Researcher: The target is an OmpA-like domain-containing protein from Weeksellaceae.

Target sequence: MPPLKDQWYNFDNVNFKMGSTNQLEAGSAEQVANLVAILKAYPDAKIKIGGYTDKTGDAAVNKEISQKRADFIKGELAKAGVGAQVVSAEGYGSEFAKVPAEASDEERAADRKMAVRFTK

Starting binder: SVTKKDKKKIAKEFFRYFSQQASGLPDGDEEAAAAFAAASEKALKKFLKAQKKQKKKKFSPTNQKFVFIILLREELQ

Predicted complex (target, then binder):
């Protein structure tokens, strides 16, 4: 059997307000609720949560911010009763950012994301 | 709201996307490619059945992709 490659899938339309680790942009709560519904429908599925920033700012601070954001999403899933299906929440900061720090905010937005990986 | 025709179109797009992922397998591993294609087809059929059973819920491409990924991983065990 060919293995399905482990990939991080963007958690589209889940965005934090600028500078926040616990406040989501409008529409994001609905996307989190949709993921809850999926996990409830497939109780054997397990996921990891990943957080990513752009290249601006200090790398260590970005790692901490992204970790707190990933933990926040895991916490929201746990509050909804699906916490056992969340294996881990990790912040990667700017480690995987591709857009240069001097690029426009619109270009850097592609690096600012939350992502989901399915483990089982 | 998303129609039955739209759901089938989305499912076919996911099947094509994940089939393209399989084309990146090592050259000459035709047995693995065939097994991936068979698993993908079974997952697509289950995906379409699941879409029919869903109550009217707001569906986004991301949500439908996650469901398909779950089903495909189950077939590839």

All structures and binding outcomes here are computed predictions, not laboratory measurements.

Up, down or flat: how does V67A+I69L affect binding?

Modeller: Down, by prediction. Both changes are in binder helix 3, shortening one side chain and reshaping another. Neither this variant nor the start has a reliable placement on the target, so contacts cannot explain the drop. The start remains our template, the design that changes are made on.

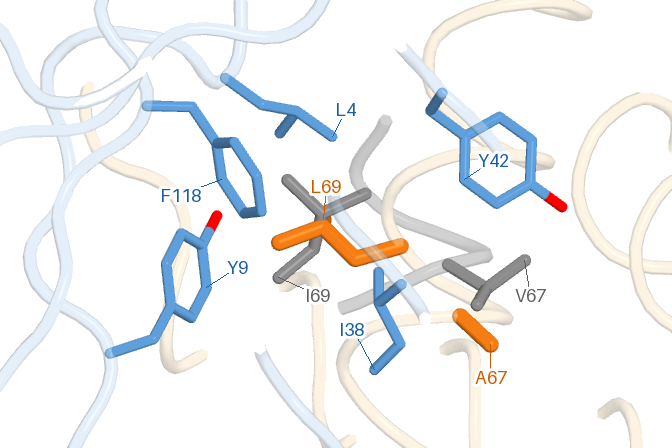
V67A+I69L beside target L4, Y9, I38, Y42 and F118, with old side chains gray, new ones orange and target residues blue. In every panel, a dashed line is a polar contact in that particular model; the text follows the consensus of the predictions, so the two can differ.

Researcher: Would G24L+R73I make the binder better?

Modeller: Probably, yes, and it becomes the template. The binder now settles into a definite position. L24 in helix 1 rests on target P3, and I73 in helix 3 meets target L4, K5 and F118. Nonpolar side chains plausibly suit these largely greasy surfaces, though neither change can be credited alone.

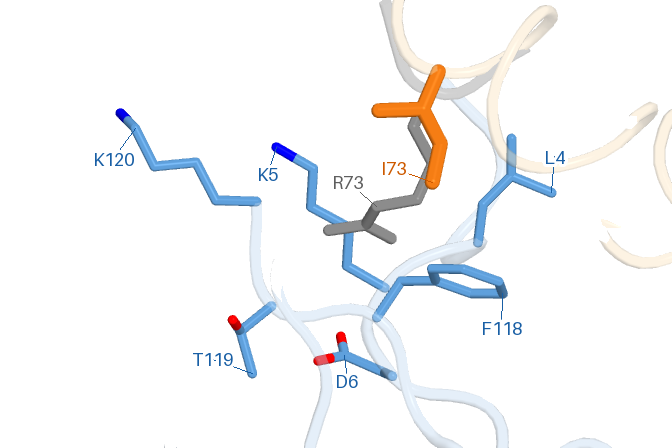
R73I beside target L4, K5 and F118.

Researcher: Claim: T62S+N63L binds better than the template. Agree or disagree?

Modeller: Agree, it is predicted to bind better, and both helix 3 changes stay. N63 hydrogen-bonds to target Q31 and touches I38, whereas leucine nestles among target F11, Q31, N34, L35 and I38. S62 lacks threonine's contact with target F11 but hydrogen-bonds to the D12 backbone, and binder S60 picks up a hydrogen bond to target Q31. The pair may help by filling a mostly hydrophobic pocket while its polar rim stays satisfied.

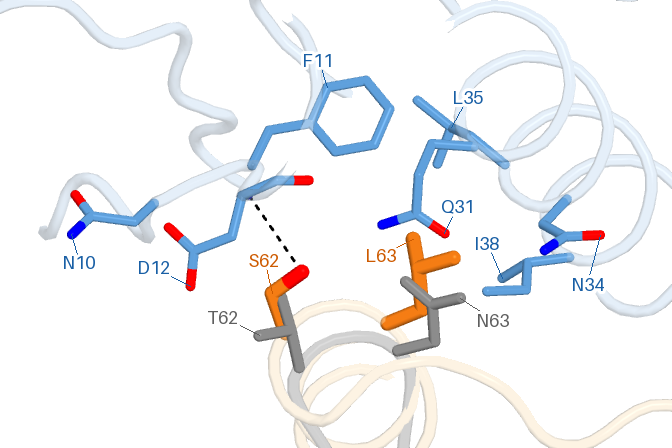
T62S+N63L beside target F11, D12, Q31, N34, L35 and I38.

Researcher: Does S62A send binding up, down or leave it flat?

Modeller: Flat, as modelled, so serine stays. Alanine still touches target D12 but has no hydroxyl to bond with its backbone, which suggests that this hydrogen bond contributes little.

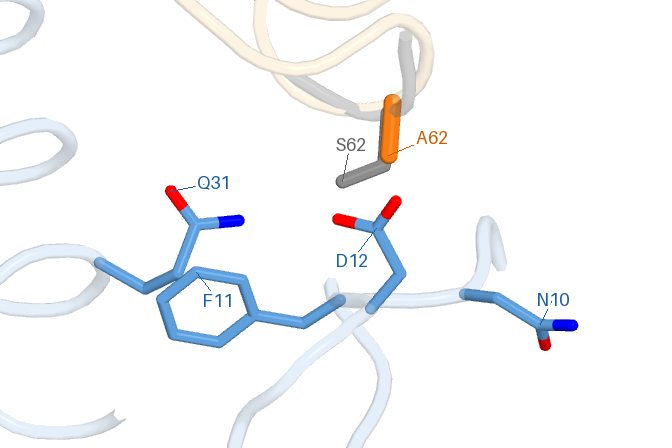
S62A beside target N10, F11, D12 and Q31.

Researcher: Would F36Y improve the binder?

Modeller: The prediction says yes, and Y36 joins the template. Either ring at this helix 2 position lies against target P2, and the added hydroxyl shows no hydrogen bond to the target. Binder F18 gains contact with target Y9, but the contacts offer no firm explanation.

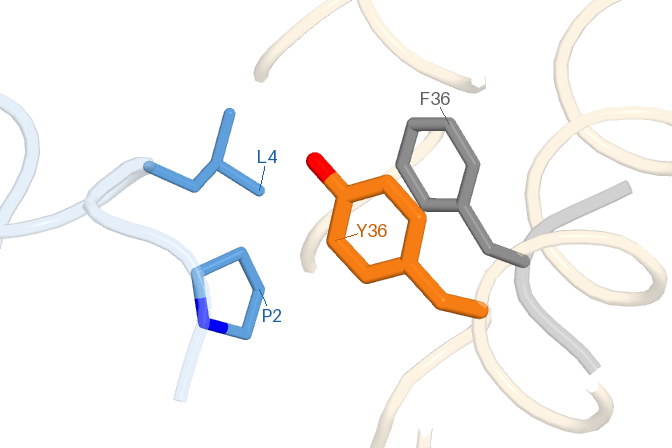
F36Y beside target P2 and L4.

Researcher: Claim: Q54F gives a better binder. Do you agree?

Modeller: I disagree; predicted binding is about equal, so the template stands. Q54 in helix 2 has no lasting target contact, while phenylalanine reaches target A37, I38, A41 and Y42. The binder backbone also gains hydrogen bonds, from K58 to target Q31 and N34 and from S60 to Q31. However, binder F18 leaves target Y9, and binder F66 leaves target L35. The gains and losses may cancel.

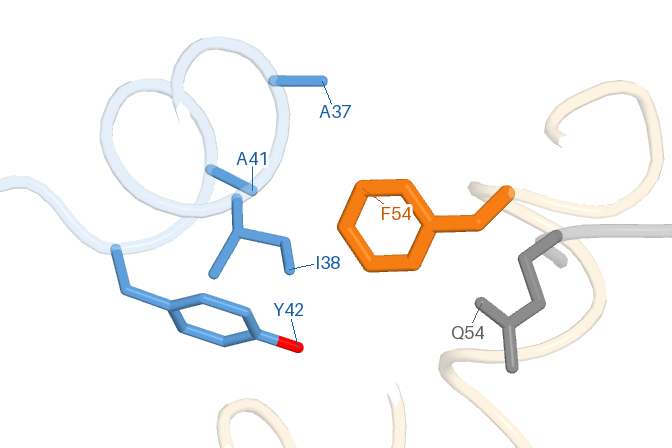
Q54F beside target A37, I38, A41 and Y42.

Researcher: Up, down or flat for L63V?

Modeller: Sharply down in the prediction, so leucine stays. Valine holds on to target F11, N34 and I38 but misses Q31 and L35. Binder F18 also loses target Y9, and binder F59 loses target I38. Being hydrophobic seems insufficient here, as the shorter, beta-branched valine probably fits the pocket poorly.

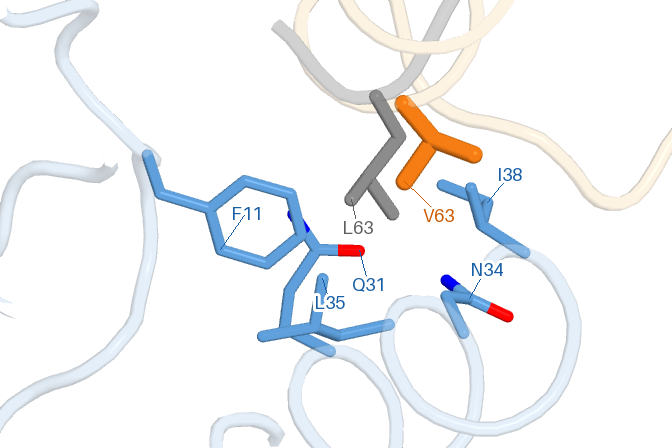
L63V beside target F11, Q31, N34, L35 and I38.

Researcher: Would I70M+L72K make the binder better?

Modeller: Probably not; it is predicted to be far worse and is set aside. In the template's helix 3, I70 sits against target Y42, A45 and F118, and L72 against target L4. The variant cannot be placed reliably. Methionine's flexibility or lysine's charge beside a nonpolar surface could be responsible.

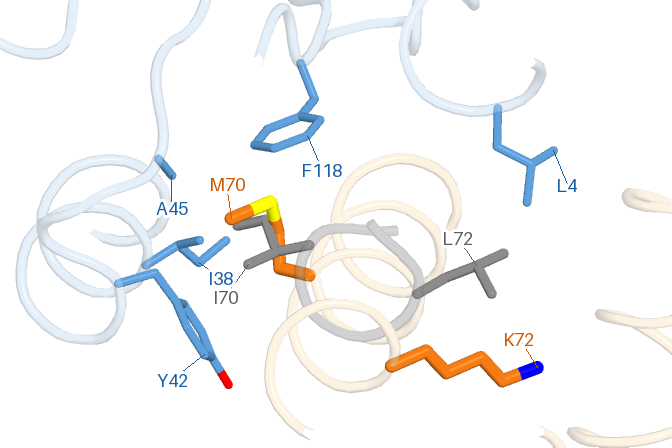
I70M+L72K beside target L4, Y42, A45 and F118.

Researcher: Claim: Y17R+F59A+L63P+F66A beats the template. Agree or disagree?

Modeller: Disagree; modelled binding is far worse, and the template stays. No dependable binding position remains. Binder Y17 only grazes target Q7, but F59, in a loop, covers target N34 and I38, L63 fills its pocket, and F66 spans target Y9, N10, F11, L35, V116 and F118. The alanines remove large rings, and proline may distort helix 3, although the effects cannot be separated.

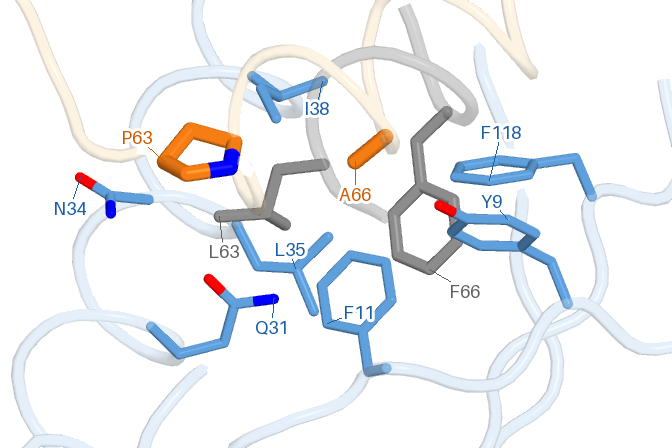
L63P+F66A beside target Y9, F11, L35, I38 and F118.

Researcher: Is binding up, down or flat with L71F+L72V?

Modeller: Predicted to be down, by a lot, so both helix 3 leucines stay. L71 leans on target Y42 and L72 on target L4, whereas the variant finds no convincing position. Phenylalanine might crowd the tyrosine, or valine might fall short of L4.

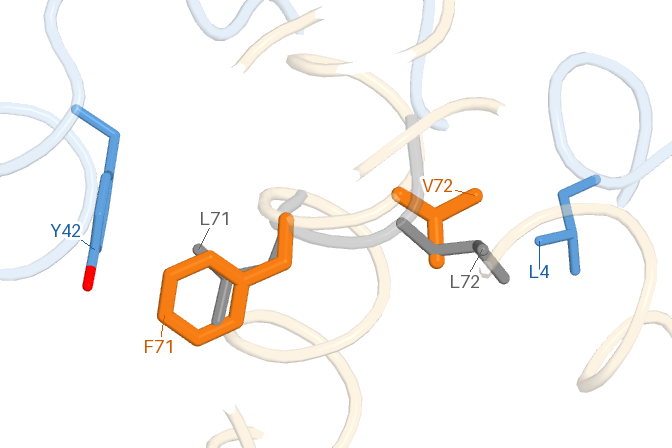
L71F+L72V beside target L4 and Y42.

Researcher: Would L63N+V67P+I70L+L76V be an improvement?

Modeller: Probably not; the prediction is much worse, and nothing is kept. The variant's placement is uncertain. Asparagine makes the side chain at 63 polar again, and proline probably disrupts helix 3 where V67 meets target I38 and Y42. I70L reshapes the side chain facing target Y42, A45 and F118, while binder L76 only brushes target L4. No single cause is isolated.

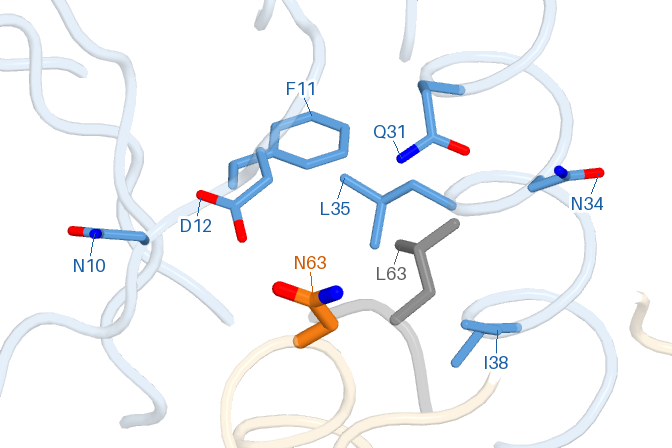
L63N, with the variant laid onto the template's pose, beside target F11, Q31, N34, L35 and I38.

Researcher: Claim: S62Y+I69W is the better binder. Agree?

Modeller: Disagree; it is expected to bind far worse and is dropped. In the template, S62 lies against target D12, and I69 fits among target L4, Y9 and F118. With large aromatic side chains at both positions, no trustworthy arrangement emerges, perhaps because one or both lack room.

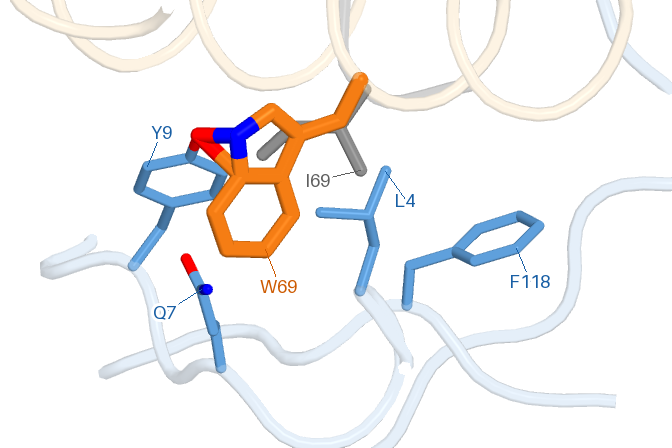
I69W beside target L4, Q7, Y9 and F118.

Researcher: Up, down or flat: what does F18I+I73V do?

Modeller: Computed binding goes far down, so the template is unchanged. F18 in helix 1 touches target L4 and Y9, and I73 touches target L4, K5 and F118. The variant has no clear binding position. Both replacements are smaller, so together they may leave the area around target L4 poorly covered.

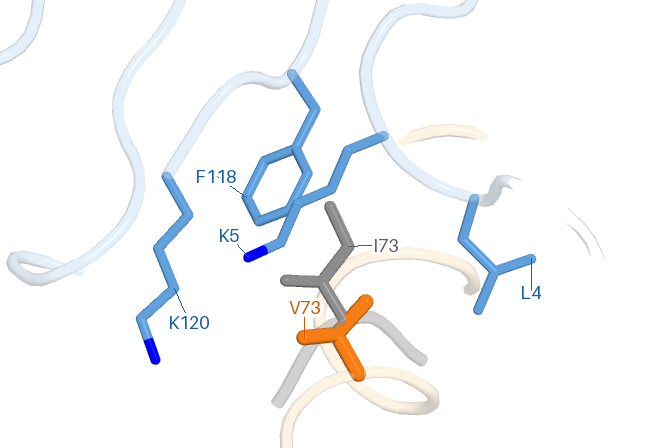
I73V beside target L4, K5, F118 and K120.

Researcher: Would S40V+V67I make the binder better?

Modeller: Probably, yes, going by the prediction, and both carry forward. Position 40 in helix 2 has no persistent target contact either way. I67 meets target I38 and Y42, as valine does, and its extra carbon may fit them more snugly, though V40 could contribute within the binder. The gain comes despite binder F18 losing target Y9 and binder L63 losing target Q31.

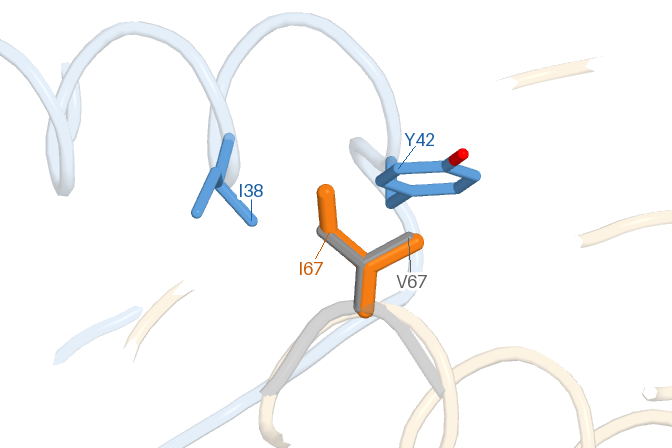
V67I beside target I38 and Y42.

Researcher: Claim: L63I+L72V improves on this template. Agree or disagree?

Modeller: Disagree; predicted binding is far worse, and the leucines remain. L63 contacts target F11, N34, L35 and I38, and L72 contacts target L4, but the variant cannot be positioned with confidence. Beta-branched side chains may suit these helical sites poorly. That fits L63V and L71F+L72V too, although L72V is not tested alone.

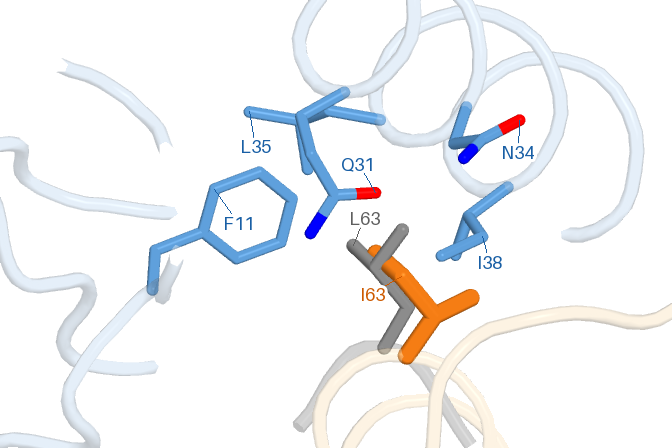
L63I beside target F11, Q31, N34, L35 and I38.

Researcher: Up, down or flat for Y17E+L25F+Q54F+I73M?

Modeller: Up, as predicted, making this the template. In a binder loop, F25 adds target P2 to leucine's contact with M1. F54 reaches target A41, where glutamine has no stable contact. M73 keeps isoleucine's contacts with target L4, K5 and F118 and extends to K120. E17 gives up tyrosine's faint touch on target Q7. Wider coverage may explain the gain, but it belongs to the set, and Q54F alone is flat on an earlier template.

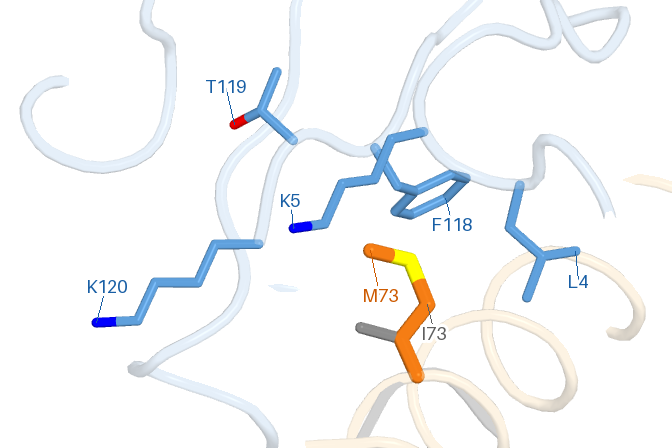
I73M beside target L4, K5, F118 and K120.

Researcher: Which design is best overall?

Modeller: That latest template, which is predicted to bind far better than the start. It carries Y17E+G24L+L25F+F36Y+S40V+Q54F+T62S+N63L+V67I+R73M.

Final binder: SVTKKDKKKIAKEFFREFSQQASLFPDGDEEAAAAYAAAVEKALKKFLKAQKKFKKKKFSPSLQKFIFIILLMEELQ

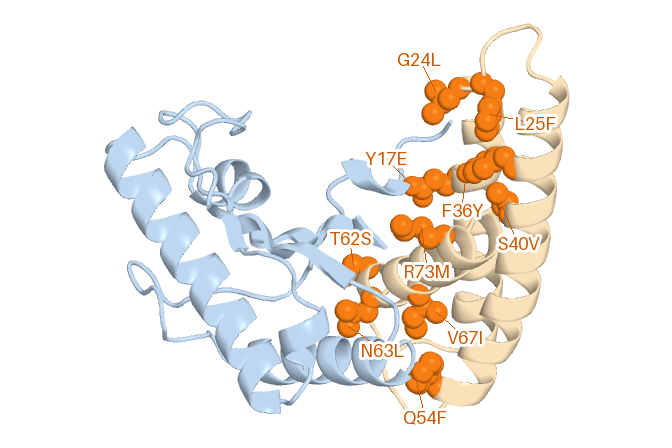
The whole final complex, with the target pale blue, the binder pale orange and side chains that differ from the start as orange spheres.

Researcher: What does this target want from a binder?

Modeller: The predictions favor a closely fitted hydrophobic face on helix 3. The clearest case is leucine at 63, in the pocket lined by target F11, L35 and I38. Beside it, the best design has aromatic F66 spanning target Y9, F11 and F118, and isoleucines at 67, 69 and 70 covering target I38, Y42, Y9 and F118. Leucines at 71 and 72 meet target Y42 and L4, and isoleucine or methionine at 73 bridges target L4 and F118.

Around that core, the favored side chains are nonpolar or aromatic: binder F18, L24, F25 and Y36 along the target's N-terminal stretch, and binder F54 and F59 against the target helix bearing I38 and A41. Small polar residues sit at the rim, where binder S60 hydrogen-bonds to target Q31, while the S62 hydroxyl seems dispensable.

The predictions disfavor valine at 63. They also disfavor combinations that put proline in helix 3, strip the rings from 59 and 66, shrink 18 and 73, replace L72, or add bulky rings at 62, 69 and 71, though the individual changes in those sets remain untested alone.